The starting design was a 65-residue minibinder modelled against a bacterial TetR family transcriptional regulator, with its first two helices facing the target.

Target sequence: MTNKLTHDEAEARRQKILAAARWCFLNFGFSKTSLDDIGKRAGISRTLLYRTFKDKENIFTAVFADWLISRHPAAKKAALGAGSPGERLLEVCKLMVIEPWADMVGAPMAGEFFDVCARLDPQIEARHRSVATECVARILGGDEAAAEVFVLGLDGLLSDEPTTVVLEQRVQLLAARFAPPNKRK

Starting binder sequence: GRYERFGEAAREADKLAIEQGDVEIIKSYDKLGDALDKDPDMSDEAFQQIMDTLNAQIAILKARQ

On binder helix 1, Y3 lay against target R46, T47 and Y50, E4 against target Y50, and F6 against target T47. Binder R11 hydrogen-bonded to the backbone of target Y50 and ran alongside R51 and K54. Target R51 sat between the two helices, touching binder A10, forming salt bridges with D14 and D30, and hydrogen-bonding to the backbone of I26. Further along helix 2, binder G33, L36 and D37 gathered around target T47.

All structures and effects described here were computed, with each outcome decided by a prediction of the interface and none by experiment.

## Variant 1: D37→T

Binder D37, which hydrogen-bonded to target S45 and to both the side chain and backbone of T47, was changed to threonine. The mutation was predicted to be harmful, and the starting design remained the current lead. The variant could not be placed reliably on the target. Threonine may lack the reach and charge that suit a carboxylate to this cluster of hydrogen-bond donors.

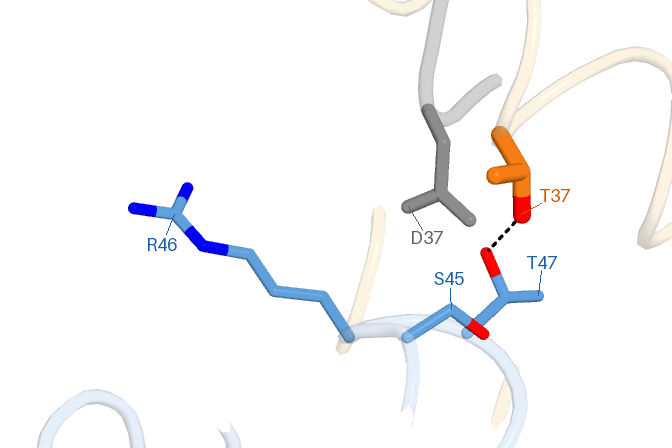
D37→T beside target S45, R46 and T47, with the old side chain in gray, the new one in orange and target residues in blue. Only one of the repeated predictions is pictured each time, with dashes for its possible hydrogen bonds; a bond that most other predictions lack is treated as absent in the text.

## Variant 2: Y29→L

Leucine replaced Y29, a helix 2 residue that only grazed target R51. In silico, this variant outperformed the starting design by a wide margin and became the current lead. L29 now rested against R51. Binder D14 gained a salt bridge to target R13, R11 reached target T52, and the I18 backbone hydrogen-bonded to target T6, although the I26 backbone lost its bond to R51. The smaller side chain probably let the helices settle more closely onto the target.

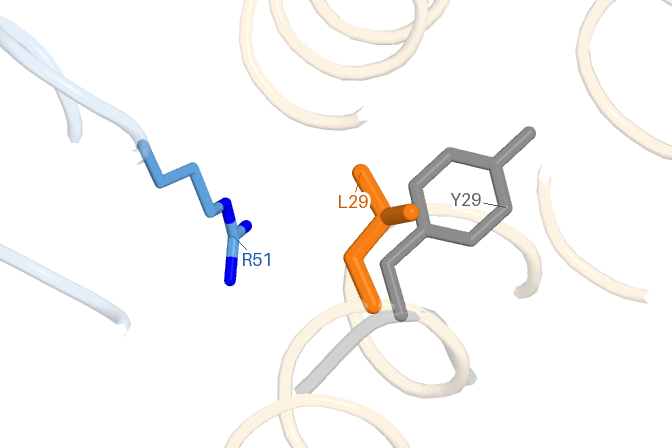
Y29→L shown with target R51.

## Variant 3: D37→E

D37→E lengthened the binder acid that bonded to target S45 and T47 by one methylene. It was predicted to be harmless but offered no gain, so D37 was kept. Glutamate hydrogen-bonded to target T47 and the backbones of R46 and T47, while the bond to S45 and that from binder G33 to T47 were lost. Set beside the threonine result, this suggested that a carboxylate mattered more than its exact reach.

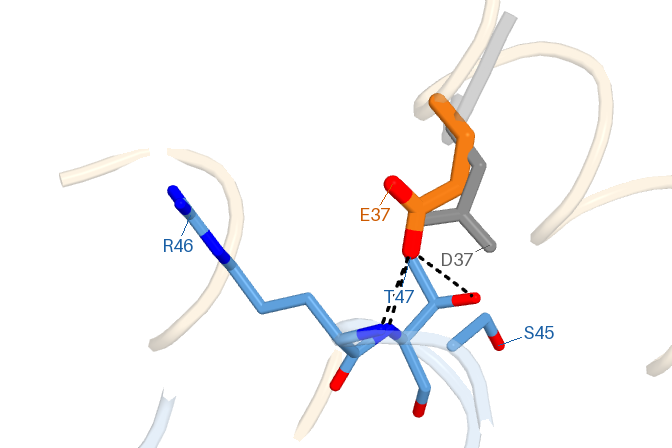
D37→E next to target S45, R46 and T47.

## Variant 4: I26→Y, L29→A, A35→I, D37→E

In the current lead, I26 touched target T6, L29 touched target R51, D37 bonded to target S45 and T47, and A35 had no consistent partner. Together, the four mutations were predicted to destabilize the complex and were dropped. Y26 kept the T6 contact and added a backbone bond to R51, but A29 scarcely reached R51, E37 made no bond to S45, and I35 stayed out of the interface. Binder I18 also lost its contacts with target T6 and A10. Poorer packing at position 29 was a plausible cause, though it was not isolated.

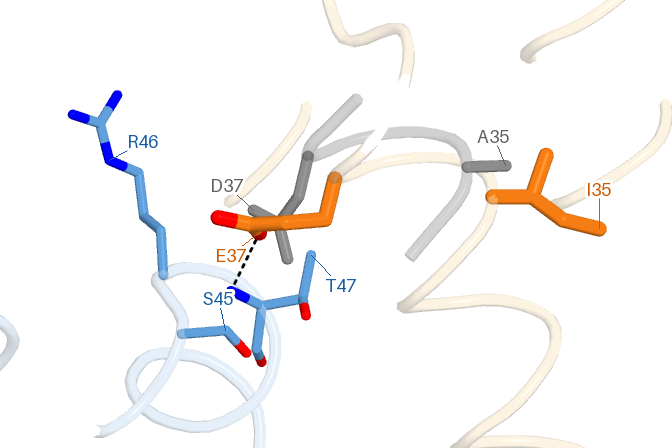
D37→E and A35→I, with target S45, R46 and T47.

## Variant 5: Y3→I, G7→K, L29→I, D30→Y

Binder Y3 covered target R46, T47 and Y50, and G7 lay at the edge of target Y50 and R51. Binder L29 and D30 held R51 by packing and by a salt bridge, respectively. With all four replaced, the variant greatly underperformed the current lead in silico and gave no dependable binding geometry. Larger residues at positions 7 and 30 may have crowded R51, with the lysine adding charge repulsion.

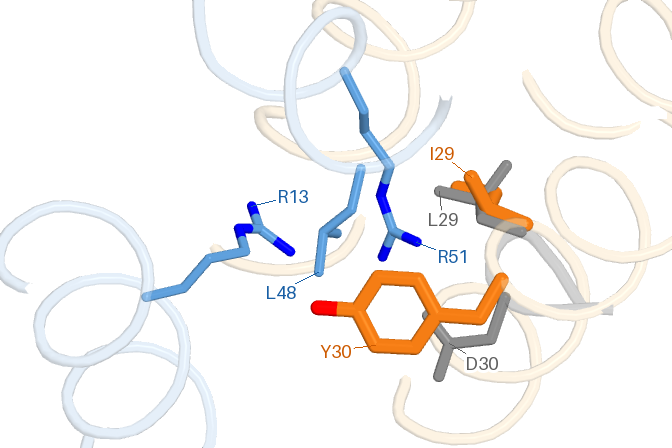
D30→Y and L29→I superimposed on the earlier design's pose, with target R13, L48 and R51.

## Variant 6: Y3→R

Arginine took the place of binder Y3, whose ring lay across target R46, T47 and Y50. This mutation was predicted to be harmful and was not retained. R3 still touched R46 and T47 but left Y50, and binder R11 lost target T52. The new positive charge sat close to that of R46, so repulsion and reduced packing probably both contributed.

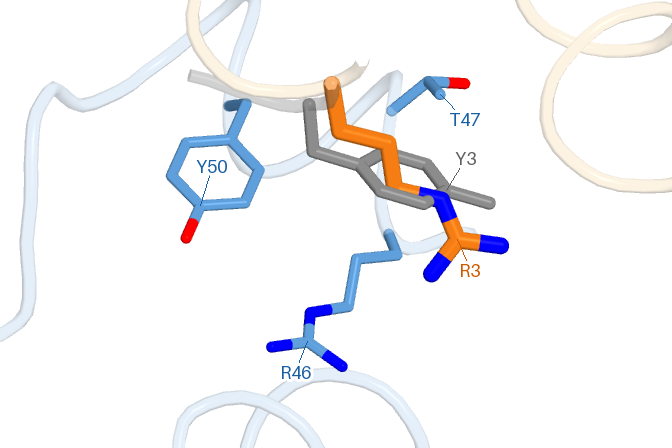
Y3→R among target R46, T47 and Y50.

## Variant 7: D30→Q

Binder D30, a salt-bridge partner of target R51, became the longer, neutral glutamine. The change was predicted to destabilize the complex severely, and the current lead stood. No trustworthy pose emerged, so the cause was uncertain. Loss of the charge, a poor fit of the longer side chain beside R51, or both could have been responsible.

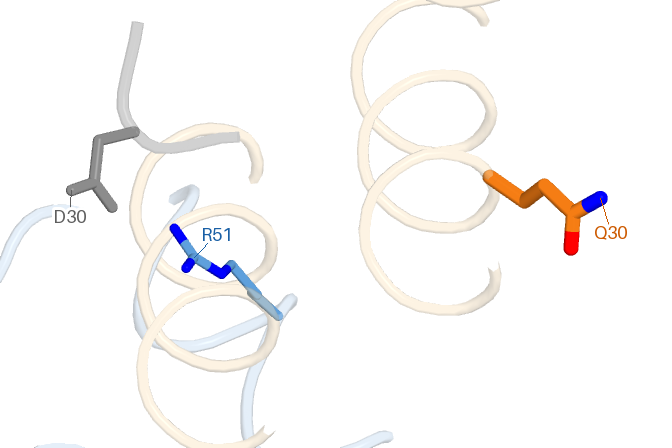
D30→Q superimposed on the earlier design's pose, with target R51.

## Variant 8: V23→R, I26→F, D30→S, L36→F

These mutations all fell on binder helix 2, where V23 skimmed target T6, I26 rested on T6, D30 paired with target R51 and L36 touched target T47. The combination was predicted to be helpful and became the current lead.

R23 lay against target L5, hydrogen-bonded to T6 and formed a salt bridge with E9. F26 spread over target T6, E9 and A10, and its backbone bonded to R51. The compact S30 kept a hydrogen bond to R51, and F36 stayed on T47. Backbone bonds from binder I18 to target T6 and from G21 to target N3 were lost. Wider coverage of the target's N-terminal helix probably explained the gain, though no single mutation could be credited. In this setting, position 30 did not require a charge.

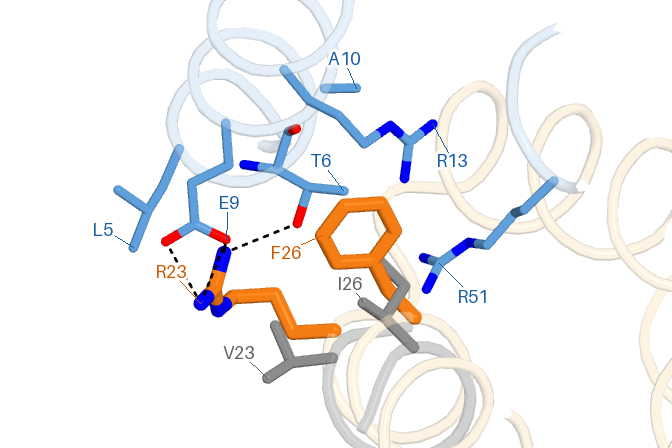
I26→F and V23→R, with target L5, T6, E9, A10, R13 and R51.

## Variant 9: Y3→I

Binder Y3, still in contact with target R46, T47 and Y50, was changed to isoleucine alone. The variant matched the current lead in silico, and tyrosine was kept. I3 preserved all three contacts, although binder E4 slipped off Y50. A sizeable nonpolar side chain therefore seemed sufficient, and this mutation was unlikely to have been the main problem in variant 5.

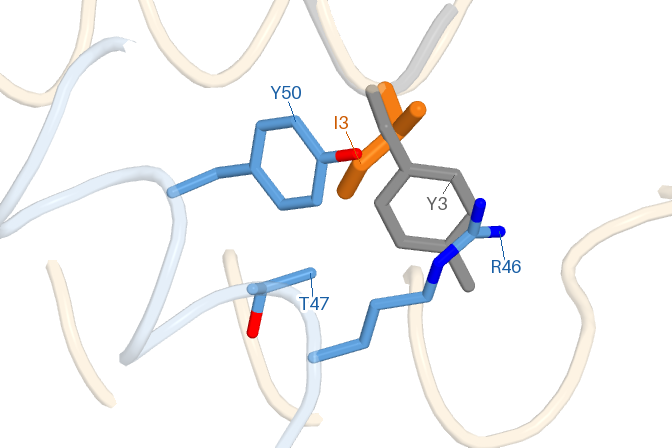
Y3→I beside target R46, T47 and Y50.

## Variant 10: F26→I

Binder F26, which spanned target T6, E9 and A10 and bonded to R51 through its backbone, was returned to isoleucine. The reversion was predicted to be harmless, and the current lead was unchanged. I26 touched only T6, and binder R23 lost its hydrogen bond to that residue. In possible compensation, binder I18 packed against T6 and regained its backbone bond there, while G21 again bonded to target N3.

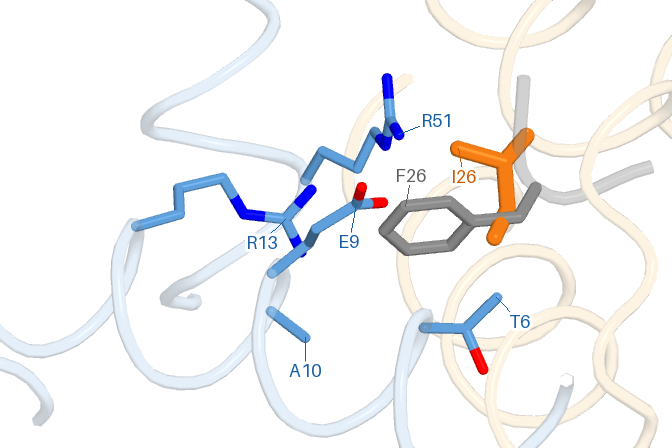
F26→I with target T6, E9, A10, R13 and R51.

## Variant 11: E4→D

Binder E4, which leaned on target Y50, was shortened to aspartate. This was predicted neither to stabilize nor to destabilize the complex, and it was not adopted. D4 hardly reached Y50, suggesting that the original contact contributed little.

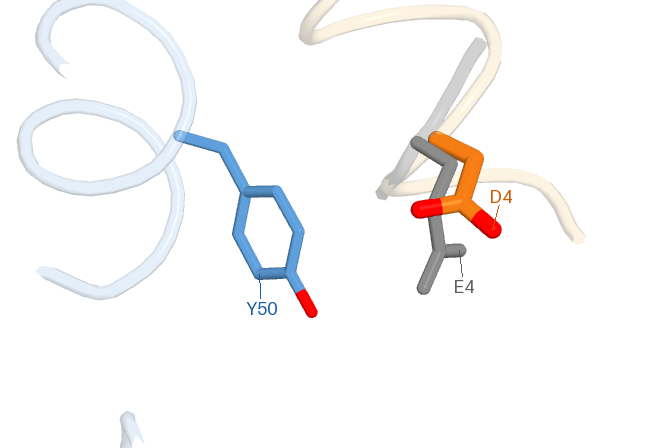
E4→D near target Y50.

## Variant 12: E19→T

Threonine replaced binder E19, a helix 1 residue in only marginal contact with target M1. In silico, the variant ran level with the current lead, which was retained. T19 made similarly faint contacts with target N3 and H7, as expected for a position on the rim of the interface.

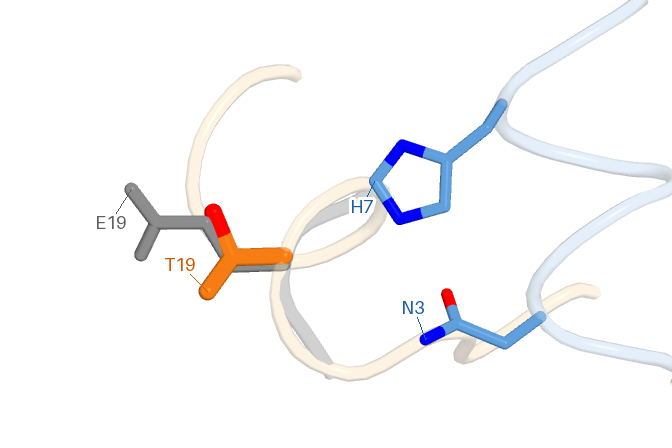
E19→T near target N3 and H7.

## Variant 13: F6→W, R23→V, L29→Y, F36→L

This variant enlarged binder F6 and restored three starting residues. F6 and F36 had flanked target T47, R23 had engaged target L5, T6 and E9, and L29 had rested on target R51. The set was predicted to be very harmful and was discarded. W6 added a hydrogen bond to the T47 backbone, and Y29 and L36 still touched R51 and T47, respectively, but V23 merely contacted T6. Losing the E9 salt bridge and reversing the favorable Y29→L were likely causes, while the effect of tryptophan could not be separated.

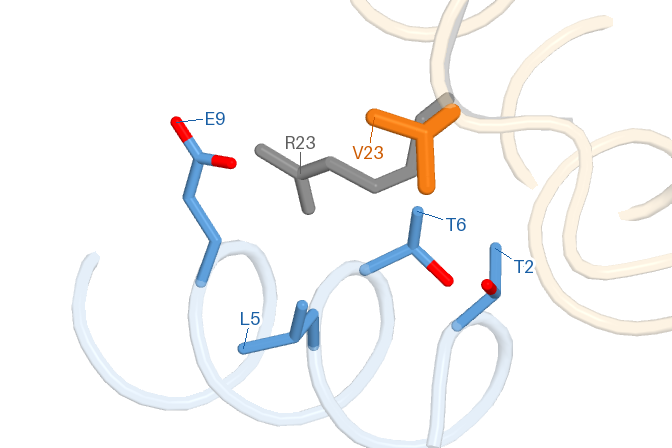
R23→V with target T2, L5, T6 and E9.

## Variant 14: Y3→S, I18→A, R23→K, L29→I

These positions spanned the interface: binder Y3 on target R46, T47 and Y50, I18 on H7 and A10, R23 on L5, T6 and E9, and L29 on R51. The variant underperformed heavily in silico and was set aside. S3 kept only R46, A18 had no lasting contact, K23 shifted to target T2, and I29 stayed on R51. Binder G33 and D37 also lost contacts with T47. Trimming side chains at both ends of the site, along with the lost salt bridge, probably loosened the modelled interface.

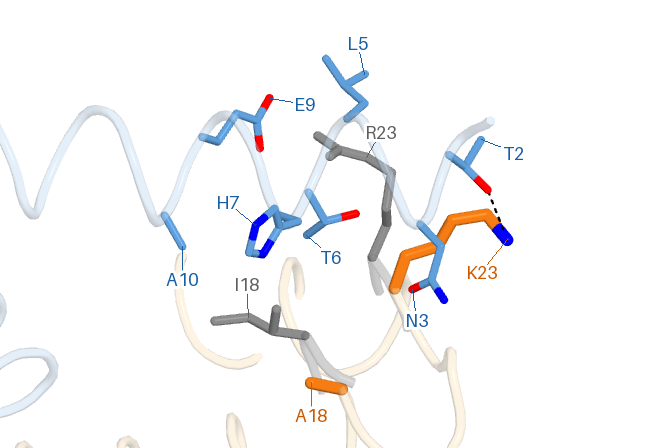
R23→K and I18→A, with target T2, N3, L5, T6, H7, E9 and A10.

## Variant 15: Y3→F, R23→D, F26→Y, D37→E

Binder Y3 and D37 bordered target T47, while R23 and F26 both met target T6 and E9. Mutating all four was predicted to destabilize the complex, leaving the current lead in place. F3 preserved the tyrosine's contacts, E37 still bonded to T47, and Y26 gained a hydrogen bond to target R13. D23 bonded to T6, but neither it nor Y26 engaged E9. The charge reversal near that glutamate was a likely liability, although binder I18 also lost target A10 and G33 lost its bond to T47.

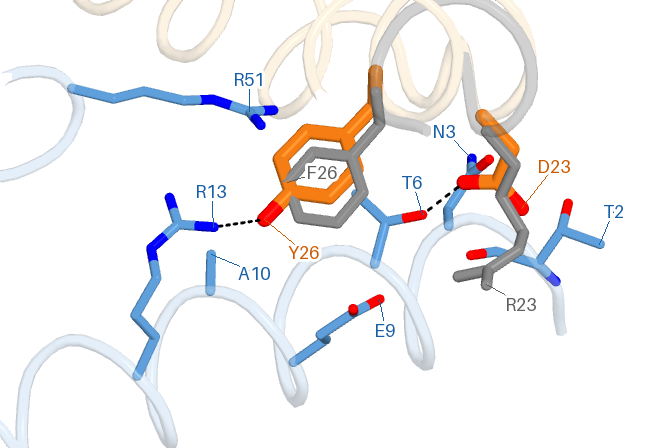
F26→Y and R23→D, with target T2, N3, T6, E9, A10, R13 and R51.

## Variant 16: F6→L, Q20→E, R23→I, F26→I

Before mutation, binder F6 touched target T47, Q20 brushed target N3, and R23 and F26 covered the target's N-terminal helix. This variant underperformed in silico and was not carried forward. L6 and E20 behaved much like their predecessors, but I23 only skimmed target L5 and T6, and I26 kept T6 alone. Binder R11 gained a bond to the backbone of target F53, and I18 gained one to T6. Because F26→I alone had been neutral, the loss of R23 was a reasonable, unproven explanation.

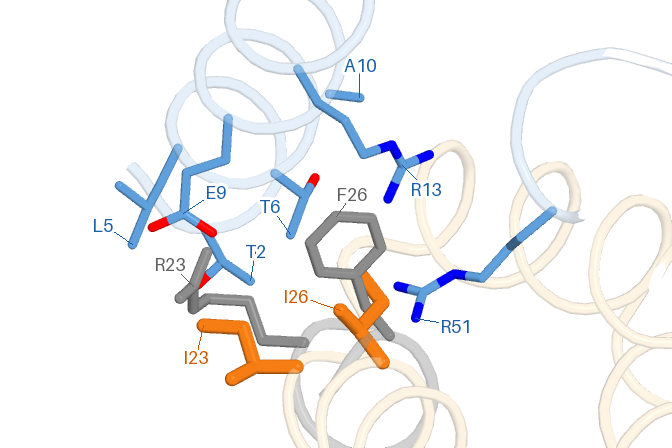
F26→I and R23→I, with target T2, L5, T6, E9, A10, R13 and R51.

## Variant 17: F6→M, D14→E, E19→Y, L29→V

Binder D14 bridged target R13 and R51, L29 supported R51, F6 touched target T47, and E19 just reached target M1. The four mutations were predicted to be strongly harmful and were rejected. With no reliable pose, contacts could not explain the result. Lengthening D14 while shortening L29 may have disturbed the fit around R51.

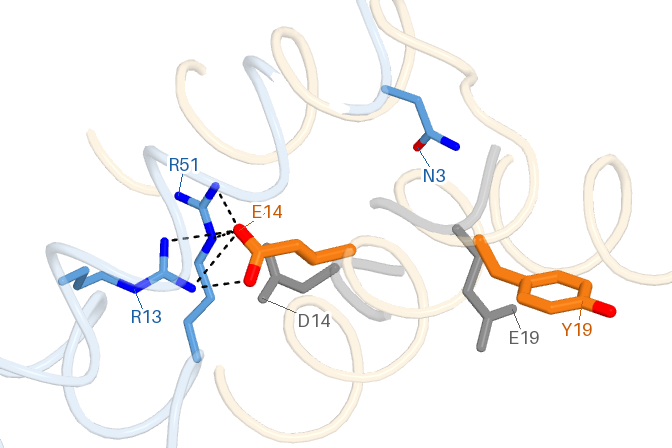
D14→E and E19→Y, with target N3, R13 and R51.

## The final design and what the target favored

The best design was variant 8, which carried Y29→L together with V23→R, I26→F, D30→S and L36→F. It far outperformed the starting design in silico, and its interface was predicted with confidence.

Final binder sequence: GRYERFGEAAREADKLAIEQGDREIFKSLSKLGDAFDKDPDMSDEAFQQIMDTLNAQIAILKARQ

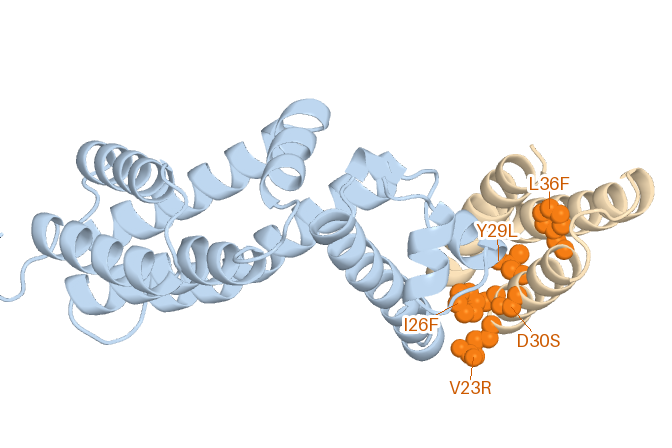
The whole final complex, with the target in pale blue, the binder in pale orange and side chains that differ from the start as orange spheres.

The predictions favored a close fit around target R51. Leucine at binder position 29 gave the only gain traced to a single mutation, and it was accompanied by D14, bridging target R13 and R51, and a short hydrogen-bond acceptor, aspartate or serine, at position 30.

Around target S45 to Y50, they favored a carboxylate at binder position 37 and a bulky, uncharged residue such as tyrosine or isoleucine at position 3, with hydrophobic residues at 6 and 36 flanking T47. On the target's N-terminal helix, the preferred arrangement had binder R23 paired with E9 and nonpolar side chains at 18 and 26, where phenylalanine and isoleucine served equally at 26. Binder positions 4 and 19 tolerated the single changes tried.

The clearest choices to avoid were glutamine at 30, threonine at 37, a return to tyrosine at 29, and arginine at 3, beside target R46. Every variant that replaced R23 or L29 also fared worse in the predictions, although each carried other mutations as well.